Researcher: The target is a bacterial Regulator of ribonuclease activity B domain-containing protein.

Target sequence: METNKASIDATYSQMQQDGWDTSSPLQWGFFFIAKAEEDLMGIYSELVDHDYVVQNVHQDDEGDWTLFVSKTEVLAADKLARRCSAFNELAEAYGAFFDGWDVERLQADEAEQVH

Starting nanobody, numbered sequentially: EVQLVESGGGLVQPGGSLRLSCAASGRTSSIRAMAWYRQAPGKGRELVAGIRSSGRTKYADSVKGRFTISRDNAKNTLYLQMNSLRPEDTAVYYCVASTIYGNSLSGFGVSTNDYWGQGTLVTVSS

The predicted pose of the binder on its target:
Amino acid sequence: METNKASIDATYSQMQQDGWDTSSPLQWGFFFIAKAEEDLMGIYSELVDHDYVVQNVHQDDEGDWTLFVSKTEVLAADKLARRCSAFNELAEAYGAFFDGWDVERLQADEAEQVH
Amino acid sequence: EVQLVESGGGLVQPGGSLRLSCAASGRTSSIRAMAWYRQAPGKGRELVAGIRSSGRTKYADSVKGRFTISRDNAKNTLYLQMNSLRPEDTAVYYCVASTIYGNSLSGFGVSTNDYWGQGTLVTVSS
Repeated sequence: METNKASIDATYSQMQQDGWDTSSPLQWGFFFIAKAEEDLMGIYSELVDHDYVVQNVHQDDEGDWTLFVSKTEVLAADKLARRCSAFNELAEAYGAFFDGWDVERLQADEAEQVH
Repeated sequence: EVQLVESGGGLVQPGGSLRLSCAASGRTSSIRAMAWYRQAPGKGRELVAGIRSSGRTKYADSVKGRFTISRDNAKNTLYLQMNSLRPEDTAVYYCVASTIYGNSLSGFGVSTNDYWGQGTLVTVSS
């Protein structure tokens, strides 16, 4: 995936305009694609050890495998850009592709169960 | 809030065509992706096609070459052109809009931040 800091900065500005607190923990999702599940298992092993949660592993209609991982964290725009660069390198090391990211606000109901 | 209203469903013979429309209203500037899902009787909902605000698209294999998703951003309207319809295309078709910020193509329609229309019925009957 191409990493574009200006595009990331613009997205953060839009999130802030929509009332998001980008300095608080959010649920960040990251997606990896490979032709073989085995390649994703290598990525999974590295990410699980660093507090990433595997949300889904599946094969699509075109035969490509997708790994969806998430992490709840505070992630500044500069750090997201570095994360994307690191994930491009990780994906290449396993013959996979980093497909990108998404972000959601935390669900209040789920957060309240911690108390 | 985002509100979605589908139209264009109906009864059509196999080999026929339909064009579905989905009008978005409310906070439409917050929409980052839109998609069509469908649900056949007795089955779960499945992705038919998706489009991000960047113009990137994804199609289910079963509809590639027959269906075309498009979006008119000025009118906040999503379209699905359905050609060469088959009986297995019979389903309720749902418009979905997502406000999830991101750039992934793999994330269509999987979040609690999705807004759904009420659906429009397409029946393909010989």

Modeller: All structures and outcomes here are computed predictions for the interface, not measurements.

Researcher: What does Ser106Trp do? This binder serine rests against target Phe31 and hydrogen-bonds to Asp99.

Modeller: Predicted binding is essentially unchanged, so the start remains the working design. Tryptophan reaches target Ile33 and keeps the backbone bond to Asp99, but the side-chain bond goes, as does binder Arg56's salt bridge. Gains and losses may cancel.

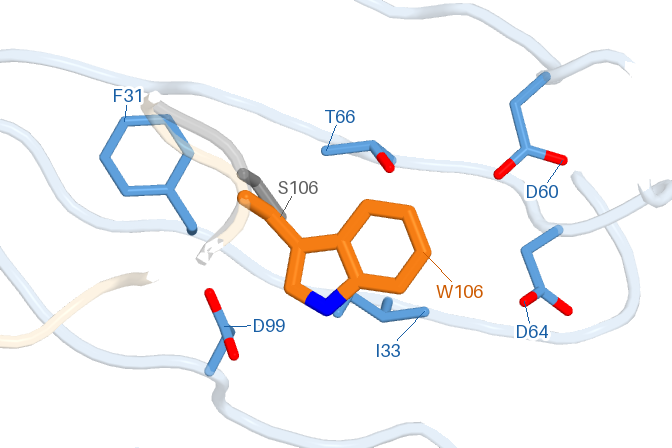
Ser106Trp near Phe31, Ile33 and Asp99, with the old side chain gray, the new orange and target residues blue. The close-ups each come from a single predicted structure, whose polar contacts are dashed; the text counts only contacts that most of the models share.

Researcher: And Ile100His, Ser104Tyr and Leu105Asn? Isoleucine touches target Asp102 and Glu104, serine meets Phe31, Gly100 and Trp101, and leucine's backbone bonds to Asp99.

Modeller: The calculation disfavors this design. No reliable pose emerges, so contacts cannot explain why.

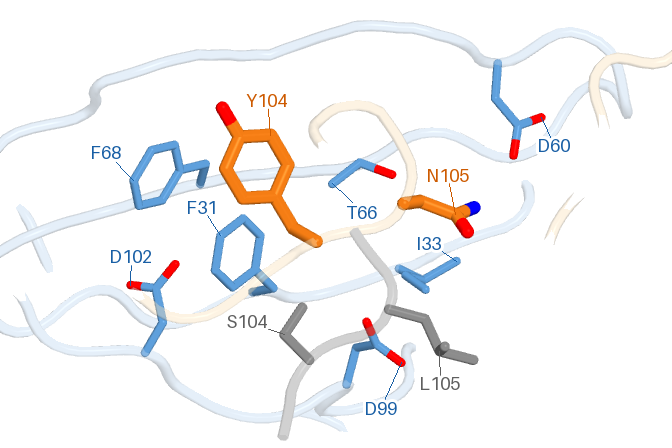
Ser104Tyr and Leu105Asn laid onto the earlier pose, near target Phe31 and Asp99.

Researcher: What about Thr99Glu, Tyr101Phe and Gly107Val? Threonine has no steady partner, and glycine grazes target Phe31. Tyrosine lies among target Thr11, Gln14, Met15 and Trp20, hydrogen-bonding to Gln14 and Asp18.

Modeller: Predicted binding is improved, and this becomes the working design. Phenylalanine fills the same pocket without the hydroxyl's bonds, valine leans on target Phe31, and glutamate stays unpaired. Nonpolar packing may help, though no swap is isolated.

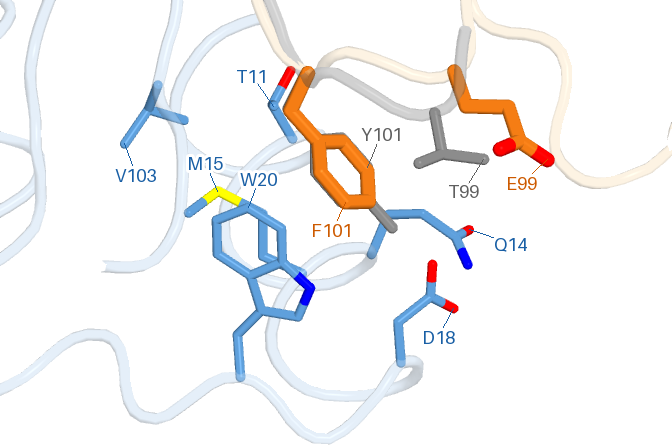
Tyr101Phe and Thr99Glu with target Met15, Asp18 and Trp20.

Researcher: How do Arg52Met and Arg56Val fare? The first arginine skims target Trp101; the second forms a salt bridge and hydrogen bond with Asp99.

Modeller: They give a far poorer predicted binder. Neither replacement holds a contact, and binder Leu105 and Ser106 lose their backbone bonds to target Asp99. The arginines may help seat that part of CDR3.

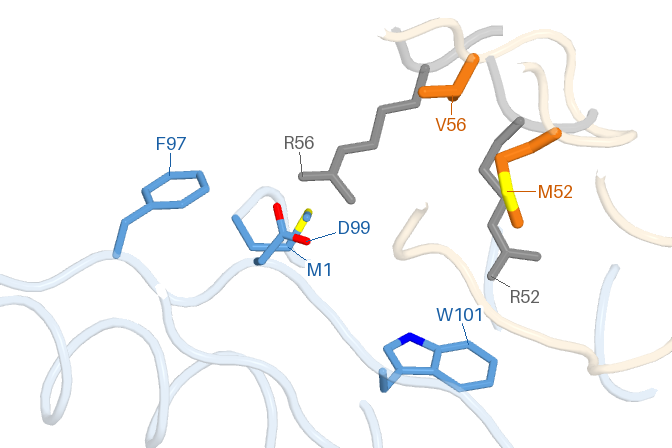
Arg56Val and Arg52Met near target Asp99 and Trp101.

Researcher: Consider Phe101Tyr with Leu105Asp. Phenylalanine occupies the pocket by target Met15 and Trp20, while leucine's backbone bonds to Asp99.

Modeller: That pair is inferior by the score. Tyrosine regains its hydrogen bonds and aspartate keeps the backbone bond, but the pose shifts and binder Arg56 releases target Asp99. Repulsion between the two aspartates could contribute.

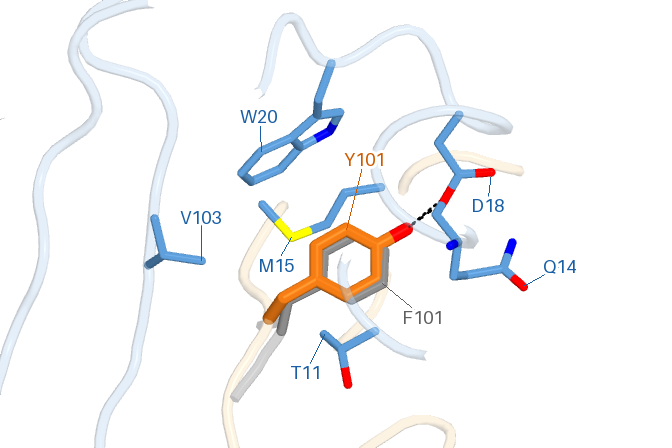
Phe101Tyr among target Gln14, Met15, Asp18 and Trp20.

Researcher: What of Arg32Tyr and Ser104Leu? Arginine pairs with target Asp18; serine lies against Phe31, Gly100 and Trp101 and bonds to Asp99.

Modeller: Predicted binding is greatly reduced, with no dependable pose. Leucine might crowd the serine's site, but there are no contacts to confirm that.

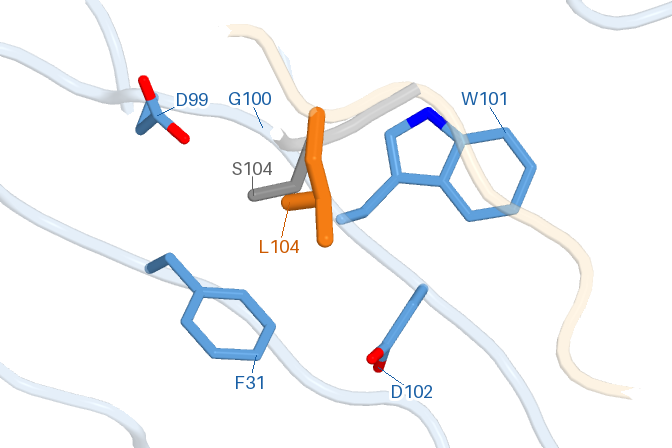
Ser104Leu beside target Phe31, Asp99 and Trp101.

Researcher: And Asn103Ser with Val107Gly? Asparagine touches target Met1 and hydrogen-bonds to Trp101; valine rests on Phe31.

Modeller: This is a poorer predicted binder. Serine keeps the bonds to target Trp101 but loses Met1, and glycine only brushes Phe31 and Asp102. Polar contacts elsewhere come and go, leaving the cause unclear.

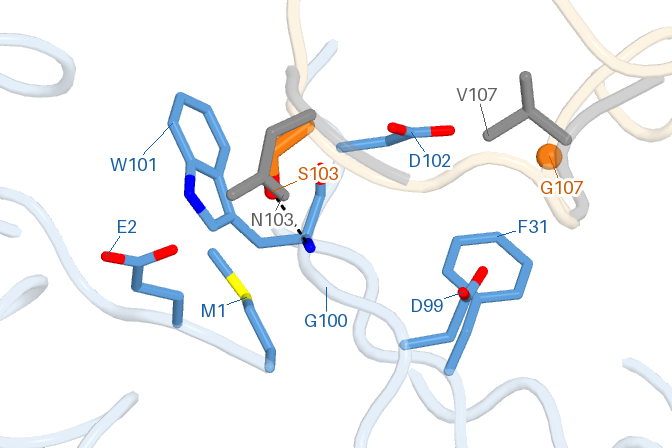
Asn103Ser and Val107Gly near target Met1, Phe31 and Trp101.

Researcher: What happens with Arg32Tyr and Ile100Arg? The old arginine bridges to target Asp18, and isoleucine touches Asp102.

Modeller: The calculation favors them, and both enter the working design. Tyrosine hydrogen-bonds to target Asp18 and Trp20 and lies against the latter. The new arginine forms salt bridges with target Asp102 and Glu104, bonds to Gln27 and reaches Phe68. A positive charge plausibly suits that acidic strand, although either swap could supply the gain.

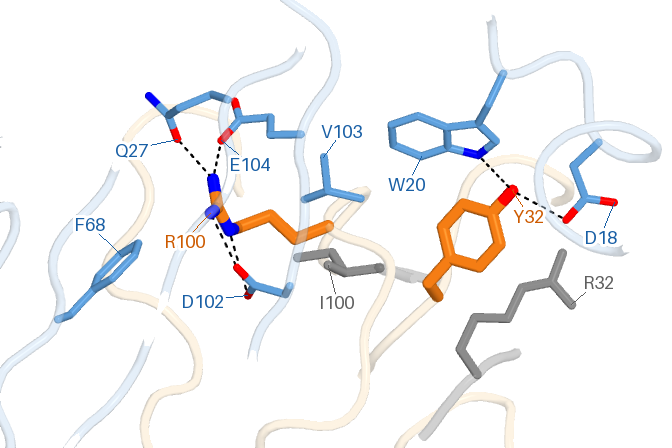
Ile100Arg and Arg32Tyr with target Asp18, Trp20, Asp102 and Glu104.

Researcher: How about Tyr32Phe and Phe101Tyr? The existing tyrosine bonds to target Asp18 and Trp20; phenylalanine contacts Thr11, Met15, Trp20 and Trp101.

Modeller: The design is far inferior by the score. Binder Phe32 merely grazes target Gln14, binder Tyr101 takes over the bond to target Asp18, and binder Arg100 loses contacts. The hydroxyl seems more useful at position 32.

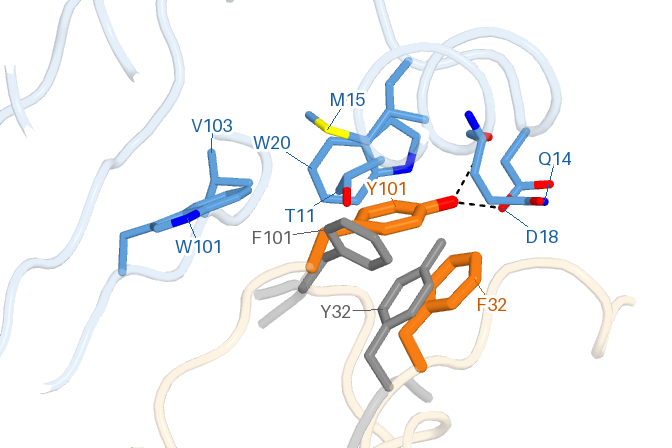
Phe101Tyr and Tyr32Phe around target Gln14, Asp18 and Trp20.

Researcher: Take Glu99Ile, Arg100His and Val107Ile. Glutamate skims target Trp20 and Val103, arginine bridges Asp102 and Glu104, and valine now only brushes Phe31.

Modeller: Predicted binding is reduced. Binder Ile99 stays peripheral, while Ile107 settles against target Phe31 and Asp102. Histidine touches both acids without salt bridges, a possible cost that the combined swaps leave unproven.

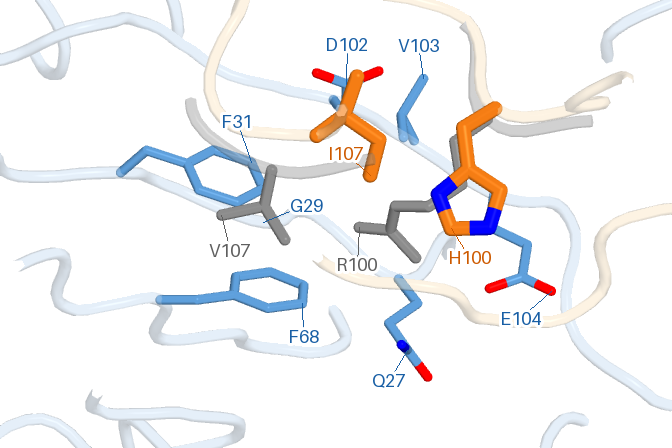
Arg100His and Val107Ile near target Phe31, Asp102 and Glu104.

Researcher: And Arg100Ile with Val107Leu, replacing that same bridging arginine and lightly touching valine?

Modeller: The score is about level, so the working design stands. Isoleucine lies against target Asp102 and Glu104, leucine makes glancing contacts, and binder Ser104 switches its hydrogen bond from target Asp99 to Asp102. The salt bridges appear dispensable here.

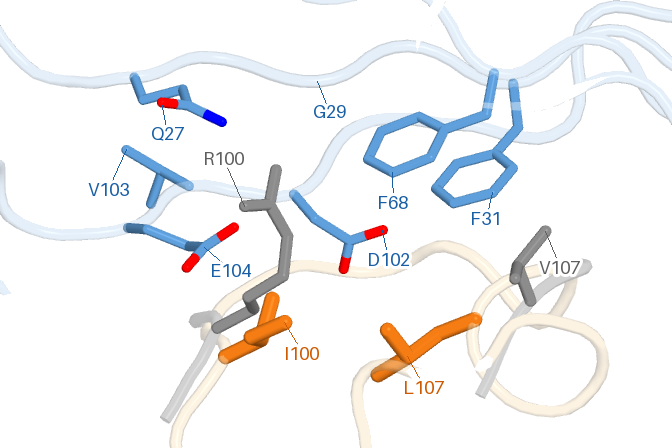
Arg100Ile and Val107Leu beside target Phe31, Asp102 and Glu104.

Researcher: What about Arg100Leu and Ser106Arg? Arginine spans target Gln27, Phe68 and the two acids; serine meets Phe31 and bonds to Asp99.

Modeller: They are strongly disfavored by the calculation. Leucine retains only target Glu104. The new arginine bridges to target Asp60 and Asp64 but forfeits the hydrogen bonds to Asp99, so the added charge pairs apparently cannot cover the losses.

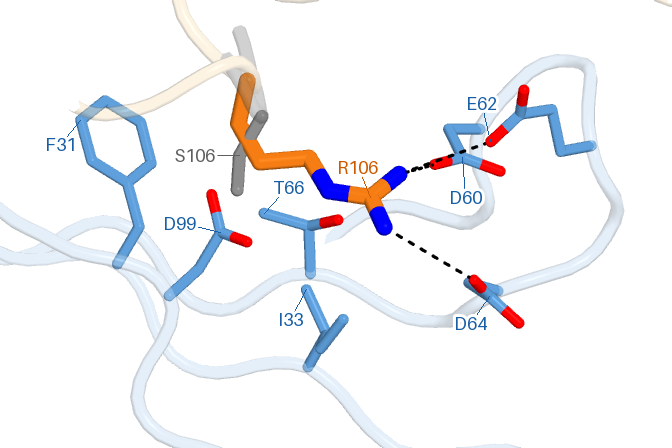
Ser106Arg near target Asp60, Asp64 and Asp99.

Researcher: How do Phe101Arg, Ser104Gly and Leu105Trp fare? Phenylalanine fills the pocket at target Met15, serine touches Phe31 and Gly100, and both serine and leucine bond to Asp99.

Modeller: The result is a much poorer predicted binder. Arginine pairs with target Asp18 while binder Tyr32 loses its contacts. Glycine keeps just its backbone bond, and tryptophan hardly reaches target Asp99. Both the pocket and the strand contacts probably suffer.

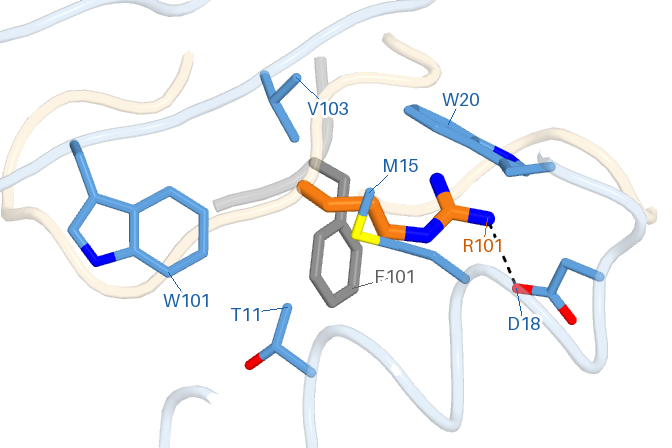
Phe101Arg among target Met15, Asp18 and Trp20.

Researcher: And Val107Gly alone? Valine makes only light contact with target Phe31.

Modeller: Predicted binding is greatly improved, and glycine joins the working design. It grazes target Phe31 too, so contacts do not explain the gain. Perhaps it lets the loop bend with less strain. The earlier loss alongside Asn103Ser may then reflect that other swap or the different background.

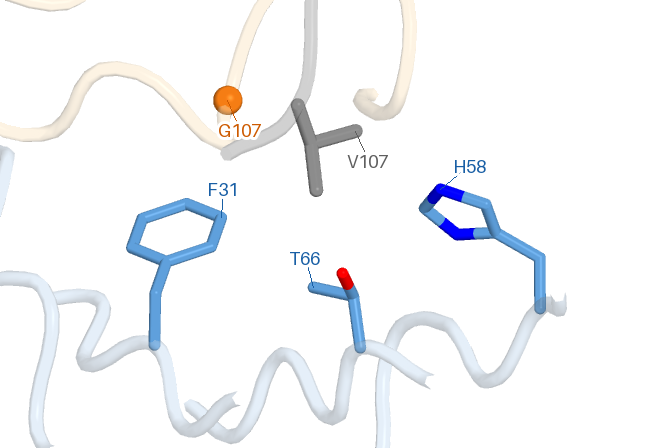
Val107Gly near target Phe31, His58 and Thr66.

Researcher: Consider Tyr32Lys, Arg100Ile and Ser106Tyr. Tyrosine bonds to target Asp18 and Trp20, arginine bridges Asp102 and Glu104, and serine engages Phe31 and Asp99.

Modeller: By the score, this is far inferior. Lysine pairs with target Asp18 but misses Trp20, and isoleucine offers only packing. The new tyrosine reaches target Ile33 and Asp64 but lacks the side-chain bond to Asp99. Since similar changes at 100 and 106 are tolerated in other designs, losing binder Tyr32 may matter most.

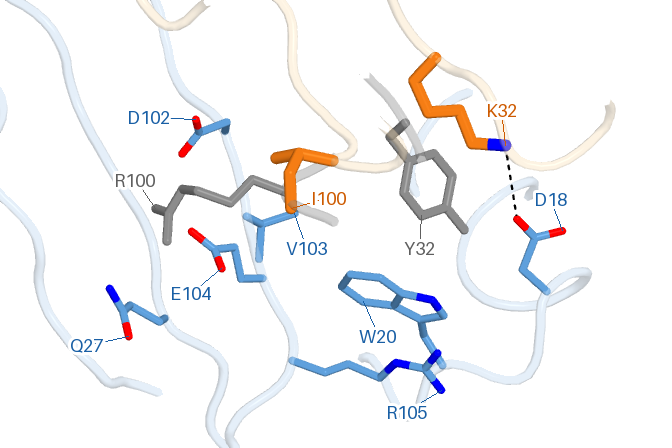
Arg100Ile and Tyr32Lys with target Asp18, Trp20, Asp102 and Glu104.

Researcher: What of Ser104Asn, Gly107Leu and Val110His? Serine bonds to target Asp99 and Trp101, glycine skims Phe31, and valine covers Phe31, Asn56 and Phe68.

Modeller: The calculation disfavors them. Asparagine bonds to target Asp102 instead of Asp99, leucine contacts little, and histidine keeps valine's neighbors while adding a bond to Asn56. The larger side chains may fit the loop less comfortably despite their new bonds.

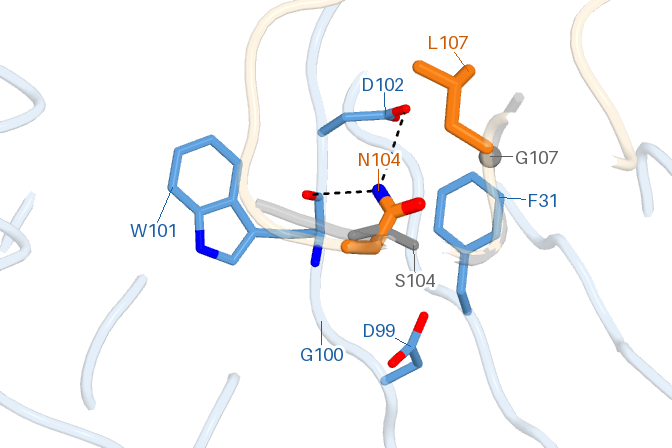
Ser104Asn and Gly107Leu near target Phe31, Asp99 and Asp102.

Researcher: And Ser104Ile with Gly107Ser? The existing serine pairs backbones with target Trp101 and bonds to Asp99; glycine brushes Phe31.

Modeller: Predicted binding is sharply reduced. Isoleucine touches target Phe31, Asp99 and Asp102 but loses those bonds. Binder Ser107 gains a bond to target Asp99 as binder Leu105 loses its own. A branched side chain at 104 may disrupt the strand pairing.

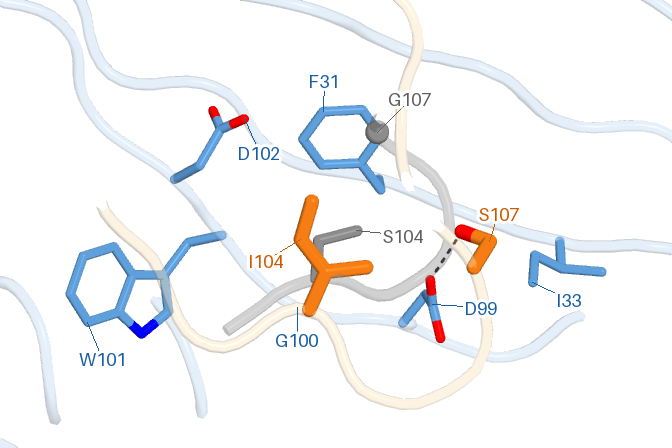
Ser104Ile and Gly107Ser beside target Phe31, Asp99 and Trp101.

Researcher: Which design comes out best overall?

Modeller: The one carrying Arg32Tyr, Thr99Glu, Ile100Arg and Tyr101Phe, with glycine back at 107. It is a far better predicted binder than the start, with a confidently modelled interface.

Final sequence: EVQLVESGGGLVQPGGSLRLSCAASGRTSSIYAMAWYRQAPGKGRELVAGIRSSGRTKYADSVKGRFTISRDNAKNTLYLQMNSLRPEDTAVYYCVASERFGNSLSGFGVSTNDYWGQGTLVTVSS

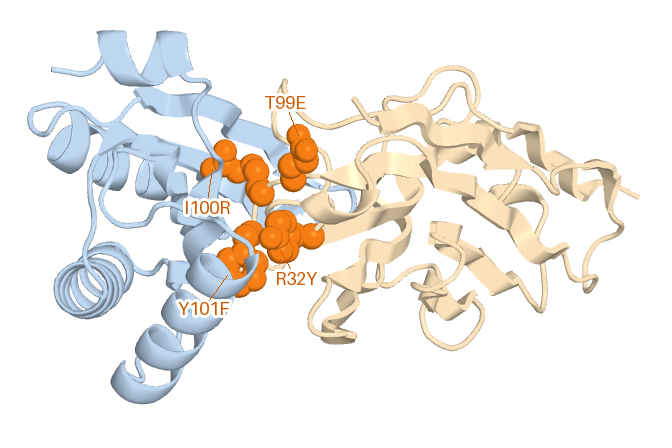
The final complex, target pale blue and binder pale orange, with side chains that differ from the start as orange spheres.

Researcher: So what does this target want from a binder?

Modeller: The predictions favor a CDR3 that runs along the target strand from Asp99 to Val103, held by backbone hydrogen bonds from binder positions 101 and 103 to 106. They favor keeping Asn103, a small polar serine at 104 and glycine at 107. Every design replacing Ser104 fares worse, though always with other swaps present.

Near target Met15, Asp18 and Trp20, they favor two binder aromatics: phenylalanine at 101 in the pocket and a hydrogen-bonding tyrosine at 32. Binder Arg100 complements target Asp102 and Glu104, although isoleucine can be tolerated there, and binder Val110 supplies nonpolar contact with target Phe31 and Phe68.

They disfavor combinations that put bulk at binder 104, charge at 101 or an acid at 105, move the hydroxyl from 32 to 101, or remove Arg52 and Arg56 together. An added salt bridge does not by itself improve predicted binding, especially when existing hydrogen bonds or aromatic packing are lost.